# Reading a nanobody's interface with an ACT domain-containing protein

The target, an ACT domain-containing protein from Pseudomonadota: MTIGETDLATLLRTLDPVLDGNEWVFVRVGDSEVPKYMPYALASFREPEGMTLVMPRIKATEIEHSSAPMARITLRVHSSLEAVGLTAAVSRVLANDGISANMIAAYYHDHVFVPQALADRAMNCLRGLSRAGNSFDPRAC

The starting nanobody binder: DVQLQESGGGLVQAGGSLRLSCAASGSLVSALAVGWWRQAPGKEREFVARILRDGDIKLADSVKGRFTISIDSAENTLALQMNRLKPEDTAVYYCFADYNRRYWGQGTQVTVSS

A model of the two together, with the target as the first chain:
């Protein structure tokens, strides 16, 4: 049974990007600090250098190793983990406008993190991609 | 560009007190967070204390009850009052302010002798 939508044209038409109200950061914490900060984390990823946490900027003010602030855009379309092409389409439209993007594919939704200062431009790009989804041709890539 | 300048460091005997000050070229009360970090030789920089824009204060467990952080908004200075100093408080103390990115001062040396 497929959980979520798999058809790229349908995914793009119903993308429904929503800008989160919080500012987010990617931080690195040492193993001894993980229990302190994990409750605030939206996501975590273990690396040899330490634990990466994605968390609200306001909760990370005592963490030394922190990214610049990022905006979180949730793609509210319910995409399948087996879907093909969504990440590529999203990343391409943002890259074409010079916007750095970091994506986390969660169980129900994809989340796109972009520099906070570029949040509105990123939203415009994604809304434009969604409108173009009615005529999307994956072979044009 | 925000510039931060610490002052008030020095040599003090254990049990003594020091008051650090940080002058800023930008409004400290408008920052997301302002505060103090420290770095002992050969160690990573460690959090000491910070004040959020809404006035919320947090201190590291190692300094709770001994250190006090405050902003003088009229003088636009951040202060760290350090009481009952211990040799393990010996470090370079850095002022920081978090606006659109984090800014750091050059540091002031605090040395606590036995």
């Amino acid at each position: 049974m497929t959980i979520g939508e798999t058809d790229l044209a349908t995914l793009l038409r119903t993308l429904d990007p929503v800008l989160d109200g919080n500012e987010w950061v990617f931080v690195r914490v040492g193993d001894s600090e993980v229990p302190k900060y994990m409750p605030y984390a939206l996501a975590s990823f273990r690396e040899p250098e330490g634990m990466t946490l994605v968390m609200p900027r306001i909760k990370a003010t005592e963490i030394e190793h922190s990214s610049a602030p990022m905006a979180r855009i949730t793609l509210r379309v319910h995409s399948s983990l087996e879907a093909v092409g969504l990440t590529a389409a999203v990343s391409r439209v943002l890259a074409n406008d010079g916007i750095s993007a970091n994506m986390i594919a969660a169980y129900y939704h994809d989340h796109v993190f972009v520099p906070q200062a570029l949040a509105d431009r990123a939203m415009n790009c994604l809304r434009g991609l969604s409108r173009a989804g009615n005529s999307f041709d994956p072979r044009a890539c | 560009d925000v510039q931060l300048q610490e002052s008030g460091g020095g040599l003090v005997q254990a049990g003594g007190s020091l008051r650090l000050s940080c002058a800023a070229s930008g409004s400290l009360v408008s920052a997301l967070a302002v505060g103090w970090w420290r770095q002992a030789p050969g160690k990573e920089r460690e959090f000491v204390a910070r004040i959020l824009r809404d006035g919320d204060i947090k201190l590291a467990d190692s300094v709770k009850g001994r250190f006090t952080i405050s902003i003088d908004s009229a003088e636009n200075t951040l202060a760290l009052q350090m009481n009952r100093l211990k040799p393990e408080d010996t470090a370079v103390y850095y002022c920081f302010a978090d606006y659109n990115r984090r800014y750091w001062g050059q540091g002031t040396q605090v040395t606590v002798s036995s």

The site runs from the target's helical R57 and I58 into a loop spanning A60 to S66, which carries the acidic E62 and E64. Numbering is sequential along each chain and follows no antibody scheme.

All structures and outcomes are computed rather than measured, with binding changes read from a structure predictor's score for each interface. Each candidate is built on and compared with the current lead, initially the starting nanobody.

## Around target R57, T61 and E62

Binder R50, in CDR2, hydrogen-bonds to target T61. What does R to Y at position 50 do?

Result: The candidate is inferior by the score and cannot be placed reliably. A rigid ring may be unable to reproduce arginine's flexible, charged reach toward the acidic loop.

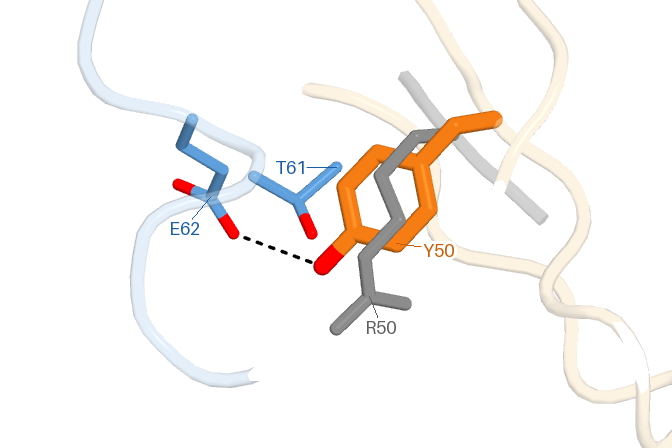
R to Y at position 50 near target T61 and E62, with the old side chain gray, the new one orange and target residues blue. Throughout, dashed lines are the polar contacts of just the one model drawn; the text goes by what most predictions agree on, which may be fewer bonds.

Binder A33, in CDR1, rests against target T61, while D98, in CDR3, forms a salt bridge with target R57. How does A to P at position 33 fare together with D to T at position 98?

Result: By the score, the pair is far inferior, and its pose is uncertain. Proline may distort CDR1 and threonine removes a charge, but their effects cannot be separated.

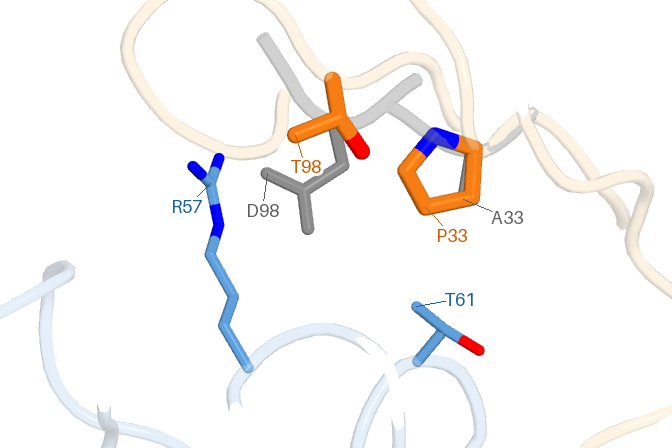
A to P at position 33 and D to T at position 98, overlaid on the earlier pose near target R57 and T61.

Binder K58, in CDR2, lies against target E62 and forms a salt bridge with it, but also sits near the positive target K36. What follows from K to T at position 58?

Result: The score is essentially unchanged, so the current lead stays. T58 still touches E62, binder R50 gains a salt bridge to E62, and binder D98 loses its bridge to R57. Binder R102 trades a backbone partner, target A60, for T61. These gains and losses may cancel.

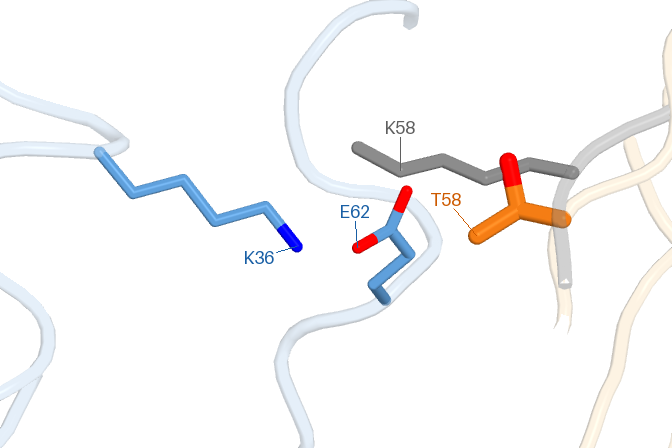
K to T at position 58 near target K36 and E62.

## The target loop's backbone and its neighbors

Binder R102, in CDR3, hydrogen-bonds to the backbone of target A60 and I63. What happens with R to K at position 102?

Result: Lysine is inferior by the score, with no dependable pose. Positive charge alone seems insufficient, perhaps because arginine's broad tip can reach several backbone carbonyls at once.

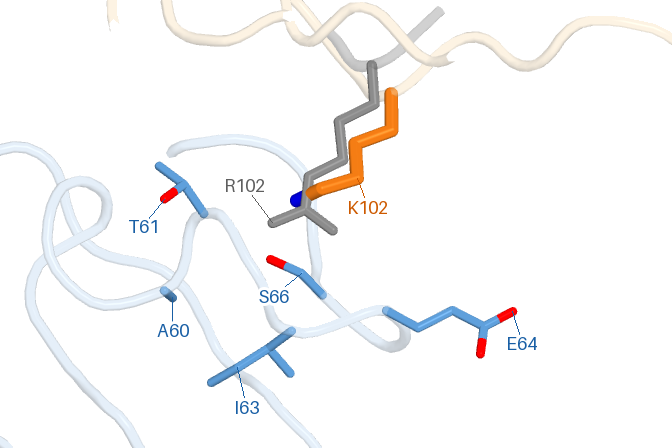
R to K at position 102 near target A60, T61, I63, E64 and S66.

Binder N100, in CDR3, only grazes target R57 and P69. What if N to A at position 100 accompanies R to K at position 102?

Result: This candidate is also inferior by the score, and its placement is unclear. It resembles lysine alone, so alanine offers no evident rescue.

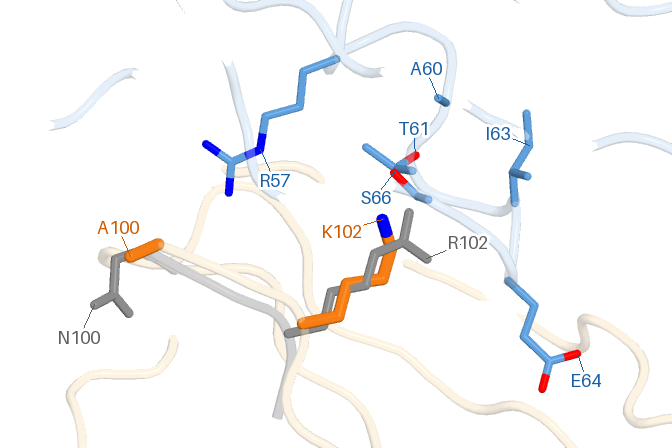
N to A at position 100 and R to K at position 102 near target R57, A60 and I63.

Binder K58 pairs with target E62, and binder D98 with target R57. What comes of K to Y at position 58 plus D to Q at position 98?

Result: The score marks the combination as far inferior. No trustworthy pose emerges, and although both charges are gone, neither substitution can be blamed individually.

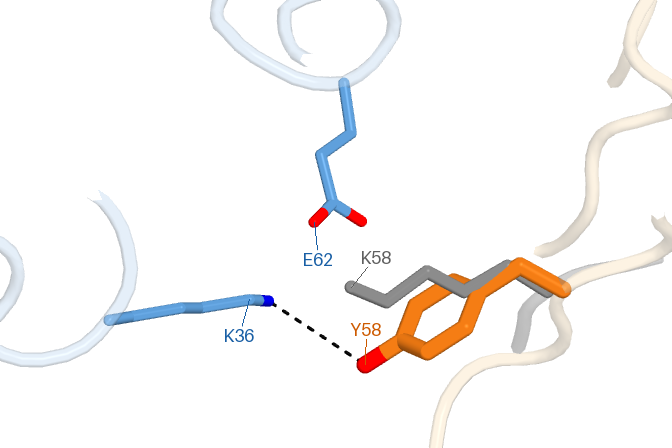
K to Y at position 58 near target K36 and E62.

Binder Y99, in CDR3, makes a backbone hydrogen bond with target R57, while R102 holds the target loop. How do Y to W at position 99 and R to Y at position 102 perform?

Result: Together they are far inferior by the score, with no settled pose. Lost arginine bonds may contribute, and the tryptophan's own effect is unknown.

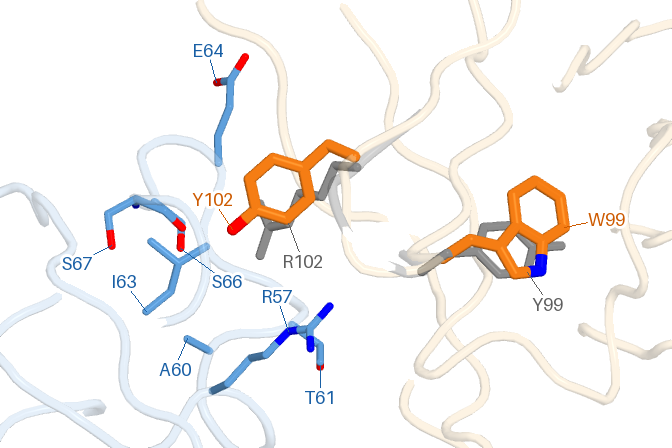
Y to W at position 99 and R to Y at position 102, overlaid on the earlier pose near target R57, A60 and I63.

What about R to H at position 102, which offers the backbone of target A60 and I63 a different hydrogen-bonding group?

Result: Histidine proves far inferior by the score. Its contacts are unresolved, but a shorter, mostly neutral side chain probably cannot span the same carbonyls.

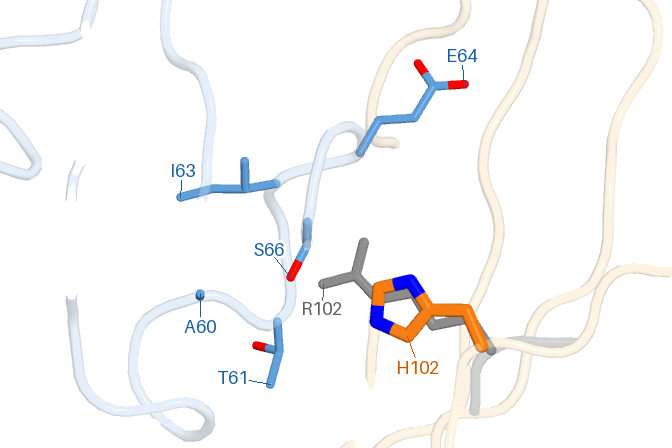
R to H at position 102 near target A60, I63 and E64.

Facing that same backbone, how does R to Y at position 102 do on its own?

Result: It is far inferior by the score and lacks a reliable pose. Tyrosine therefore causes a large drop even without tryptophan at position 99, perhaps because one hydroxyl cannot replace arginine's donors.

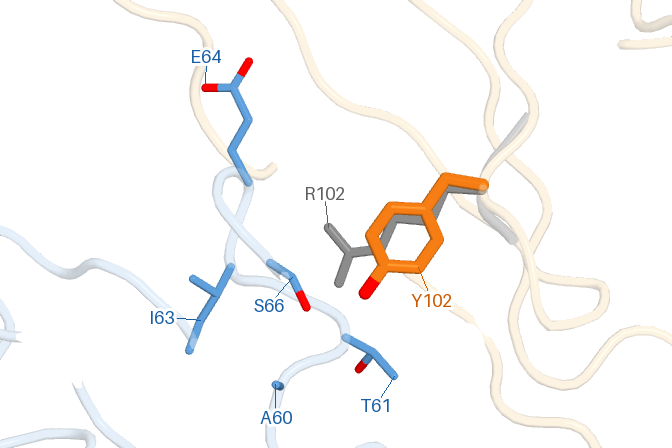
R to Y at position 102, overlaid on the earlier pose near target A60, I63 and E64.

What if a small polar residue faces target A60 and I63, through R to T at position 102?

Result: The candidate comes out far inferior by the score. Its placement is uncertain, and threonine is plausibly too short to reach the loop.

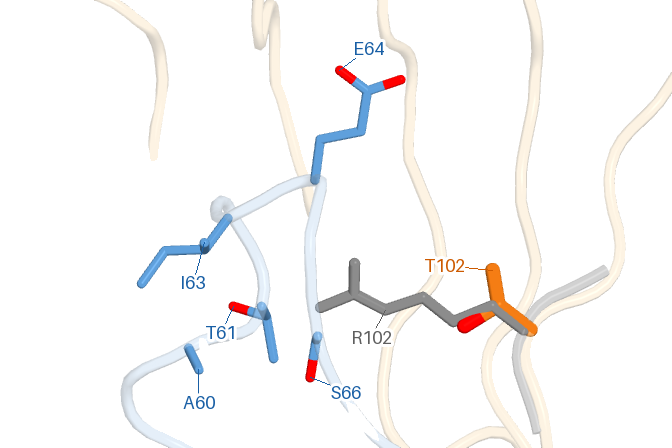
R to T at position 102, overlaid on the earlier pose near target A60, I63 and E64.

## Where the target helix meets the loop

Binder D98 pairs with target R57. What is the effect of N in its place, D to N at position 98, which keeps the shape and removes the charge?

Result: By the score it is far inferior, with no dependable pose. The acid appears important, yet the T58 candidate loses this salt bridge without an overall penalty, so that contact alone does not explain the drop.

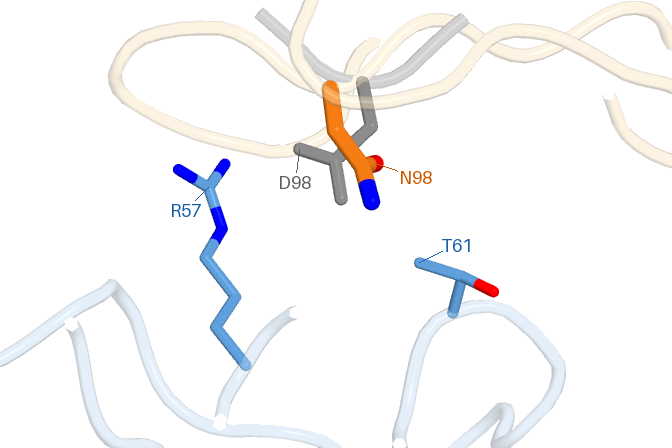
D to N at position 98 near target R57 and T61.

Binder L52, in CDR2, nestles against target I58 and T61. How does L to S at position 52 fare?

Result: Serine is far inferior by the score. The pose is unresolved, but a small polar group likely forfeits leucine's nonpolar cover over I58.

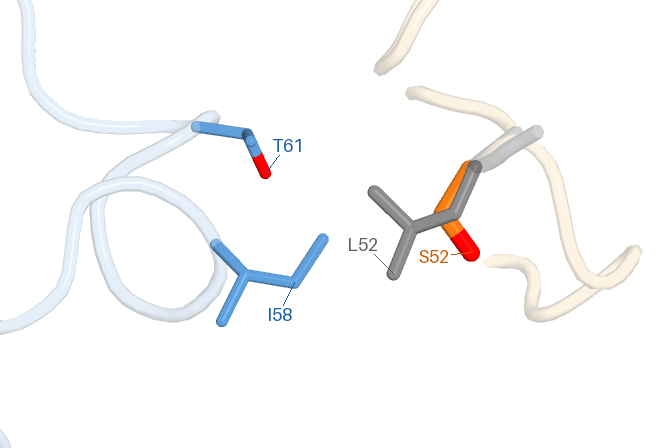
L to S at position 52 near target I58 and T61.

Binder R50 bonds to target T61, and R102 to the target loop's backbone. What follows from R to T at position 50 with R to I at position 102?

Result: The pair ranks far inferior by the score and cannot be positioned with confidence. Losing either long, charged donor could be responsible.

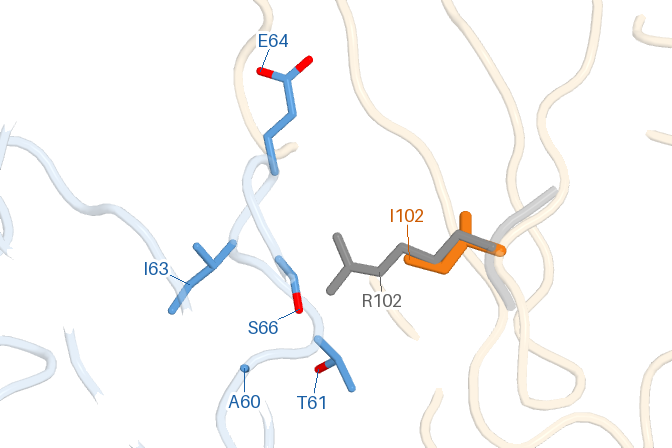
R to I at position 102, overlaid on the earlier pose near target A60, T61 and I63.

With binder R50 retained, what does R to I at position 102 do opposite target A60 and I63?

Result: Isoleucine alone is far inferior by the score, again without a clear pose. Its side chain cannot donate hydrogen bonds, which could account for the preceding drop too.

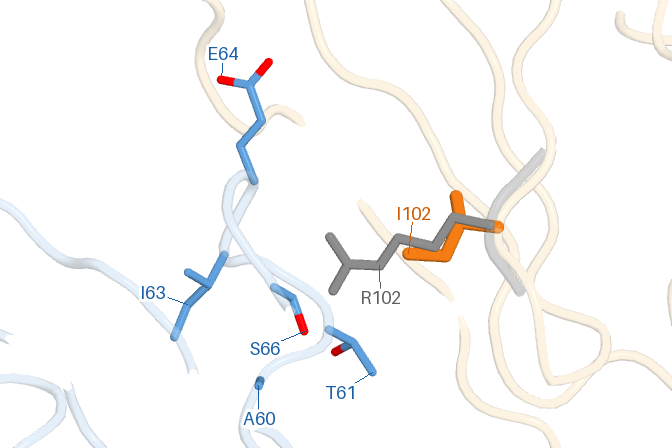
R to I at position 102, overlaid on the earlier pose near target A60, I63 and E64.

Binder K58 sits between attraction to target E62 and repulsion from target K36. What happens with K to S at position 58?

Result: Superior by the score, this candidate becomes the current lead. S58 hydrogen-bonds to E62. As with threonine, binder R50 gains a bridge to E62, D98 loses its bridge to target R57, and R102 switches from target A60 to T61. Both substitutions remove the repulsion, so serine's hydrogen bond is the likelier source of its advantage.

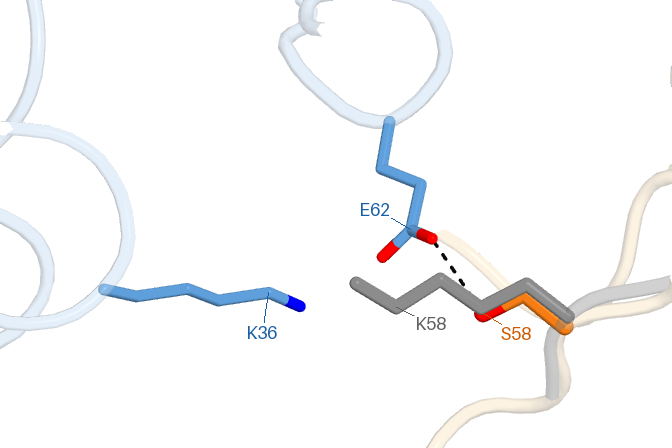
K to S at position 58 near target K36 and E62.

## CDR1 against the target helix

Binder L32 leans on target R57 and I58, and A33 on target T61. With S58 carried forward, how do L to F at position 32 and A to T at position 33 perform?

Result: The pair is superior by the score, and both join the current lead. F32 touches the same helix residues, while T33 has no consistent target contact. Binder D98 regains its bridge to R57, and R50 loses its bridge to E62. Binder R102 gains backbone bonds to target A60 and E64 and releases T61. The larger ring may fit the helix better, but neither substitution is tested alone.

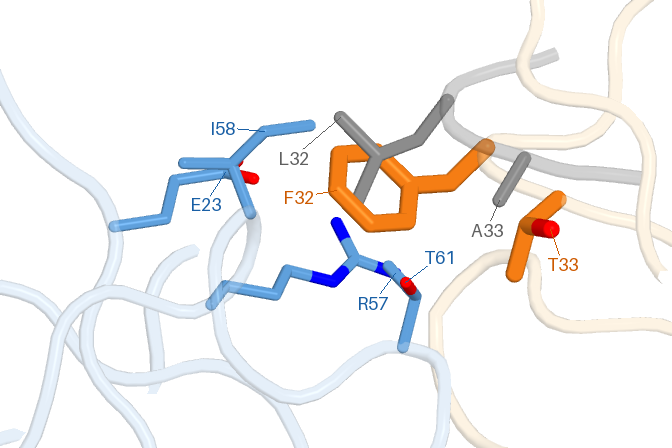
L to F at position 32 and A to T at position 33 near target E23, R57, I58 and T61.

Binder F32 now lies against target R57 and I58. What does F to D at position 32 do, placing an acid near that arginine?

Result: Aspartate is far inferior by the score, so F32 stays. No reliable pose is available, but this spot seems to need nonpolar surface more than an opposite charge.

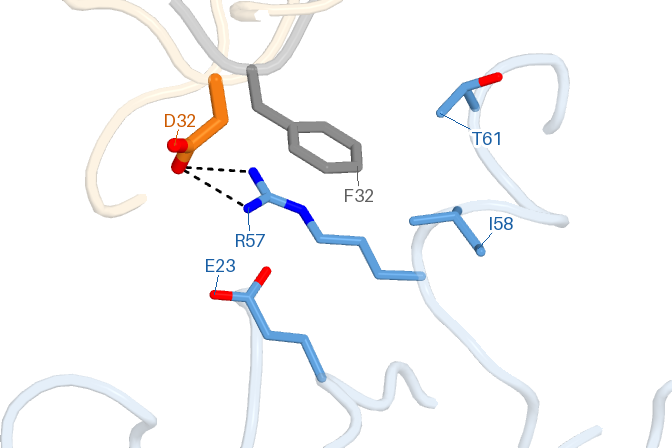
F to D at position 32 near target E23, R57, I58 and T61.

## The whole interface

The best design carries L to F at position 32, A to T at position 33 and K to S at position 58. It is far superior to the start by the score, and its interface is predicted with moderate confidence.

Its sequence: DVQLQESGGGLVQAGGSLRLSCAASGSLVSAFTVGWWRQAPGKEREFVARILRDGDISLADSVKGRFTISIDSAENTLALQMNRLKPEDTAVYYCFADYNRRYWGQGTQVTVSS

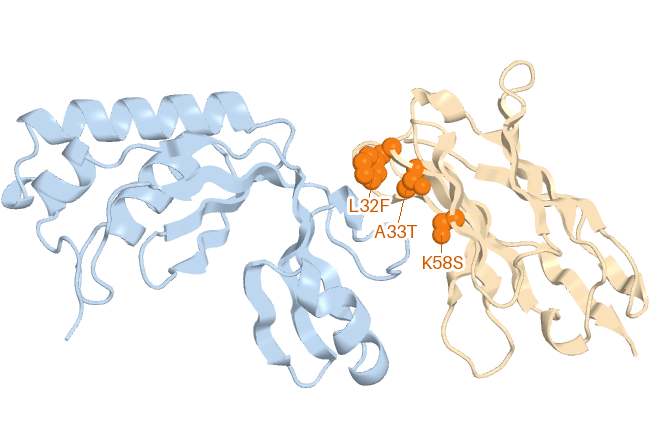
The final complex, with the target pale blue, the binder pale orange and the side chains that differ from the start as orange spheres.

At the target helix, the predictions favor substantial nonpolar side chains: binder F32, tested alongside T33, against R57 and I58, and binder L52 against I58 and T61. They also favor an acidic D98 opposite target R57, beside the backbone bond involving binder Y99.

Along the target loop, they favor hydrogen-bond donors of suitable reach: arginine at position 102 for the backbone of A60, I63 and E64, arginine at 50 for T61, and a small serine at 58 for E62. The binder's framework W37 and F47 also rest on this loop, and its R45 forms a salt bridge with target E64, though no candidate varies these three.

The predictions argue against replacing binder R102, even with lysine, and against tyrosine at 50, a neutral residue at 98, or a small polar or acidic side chain at the nonpolar positions 32 and 52.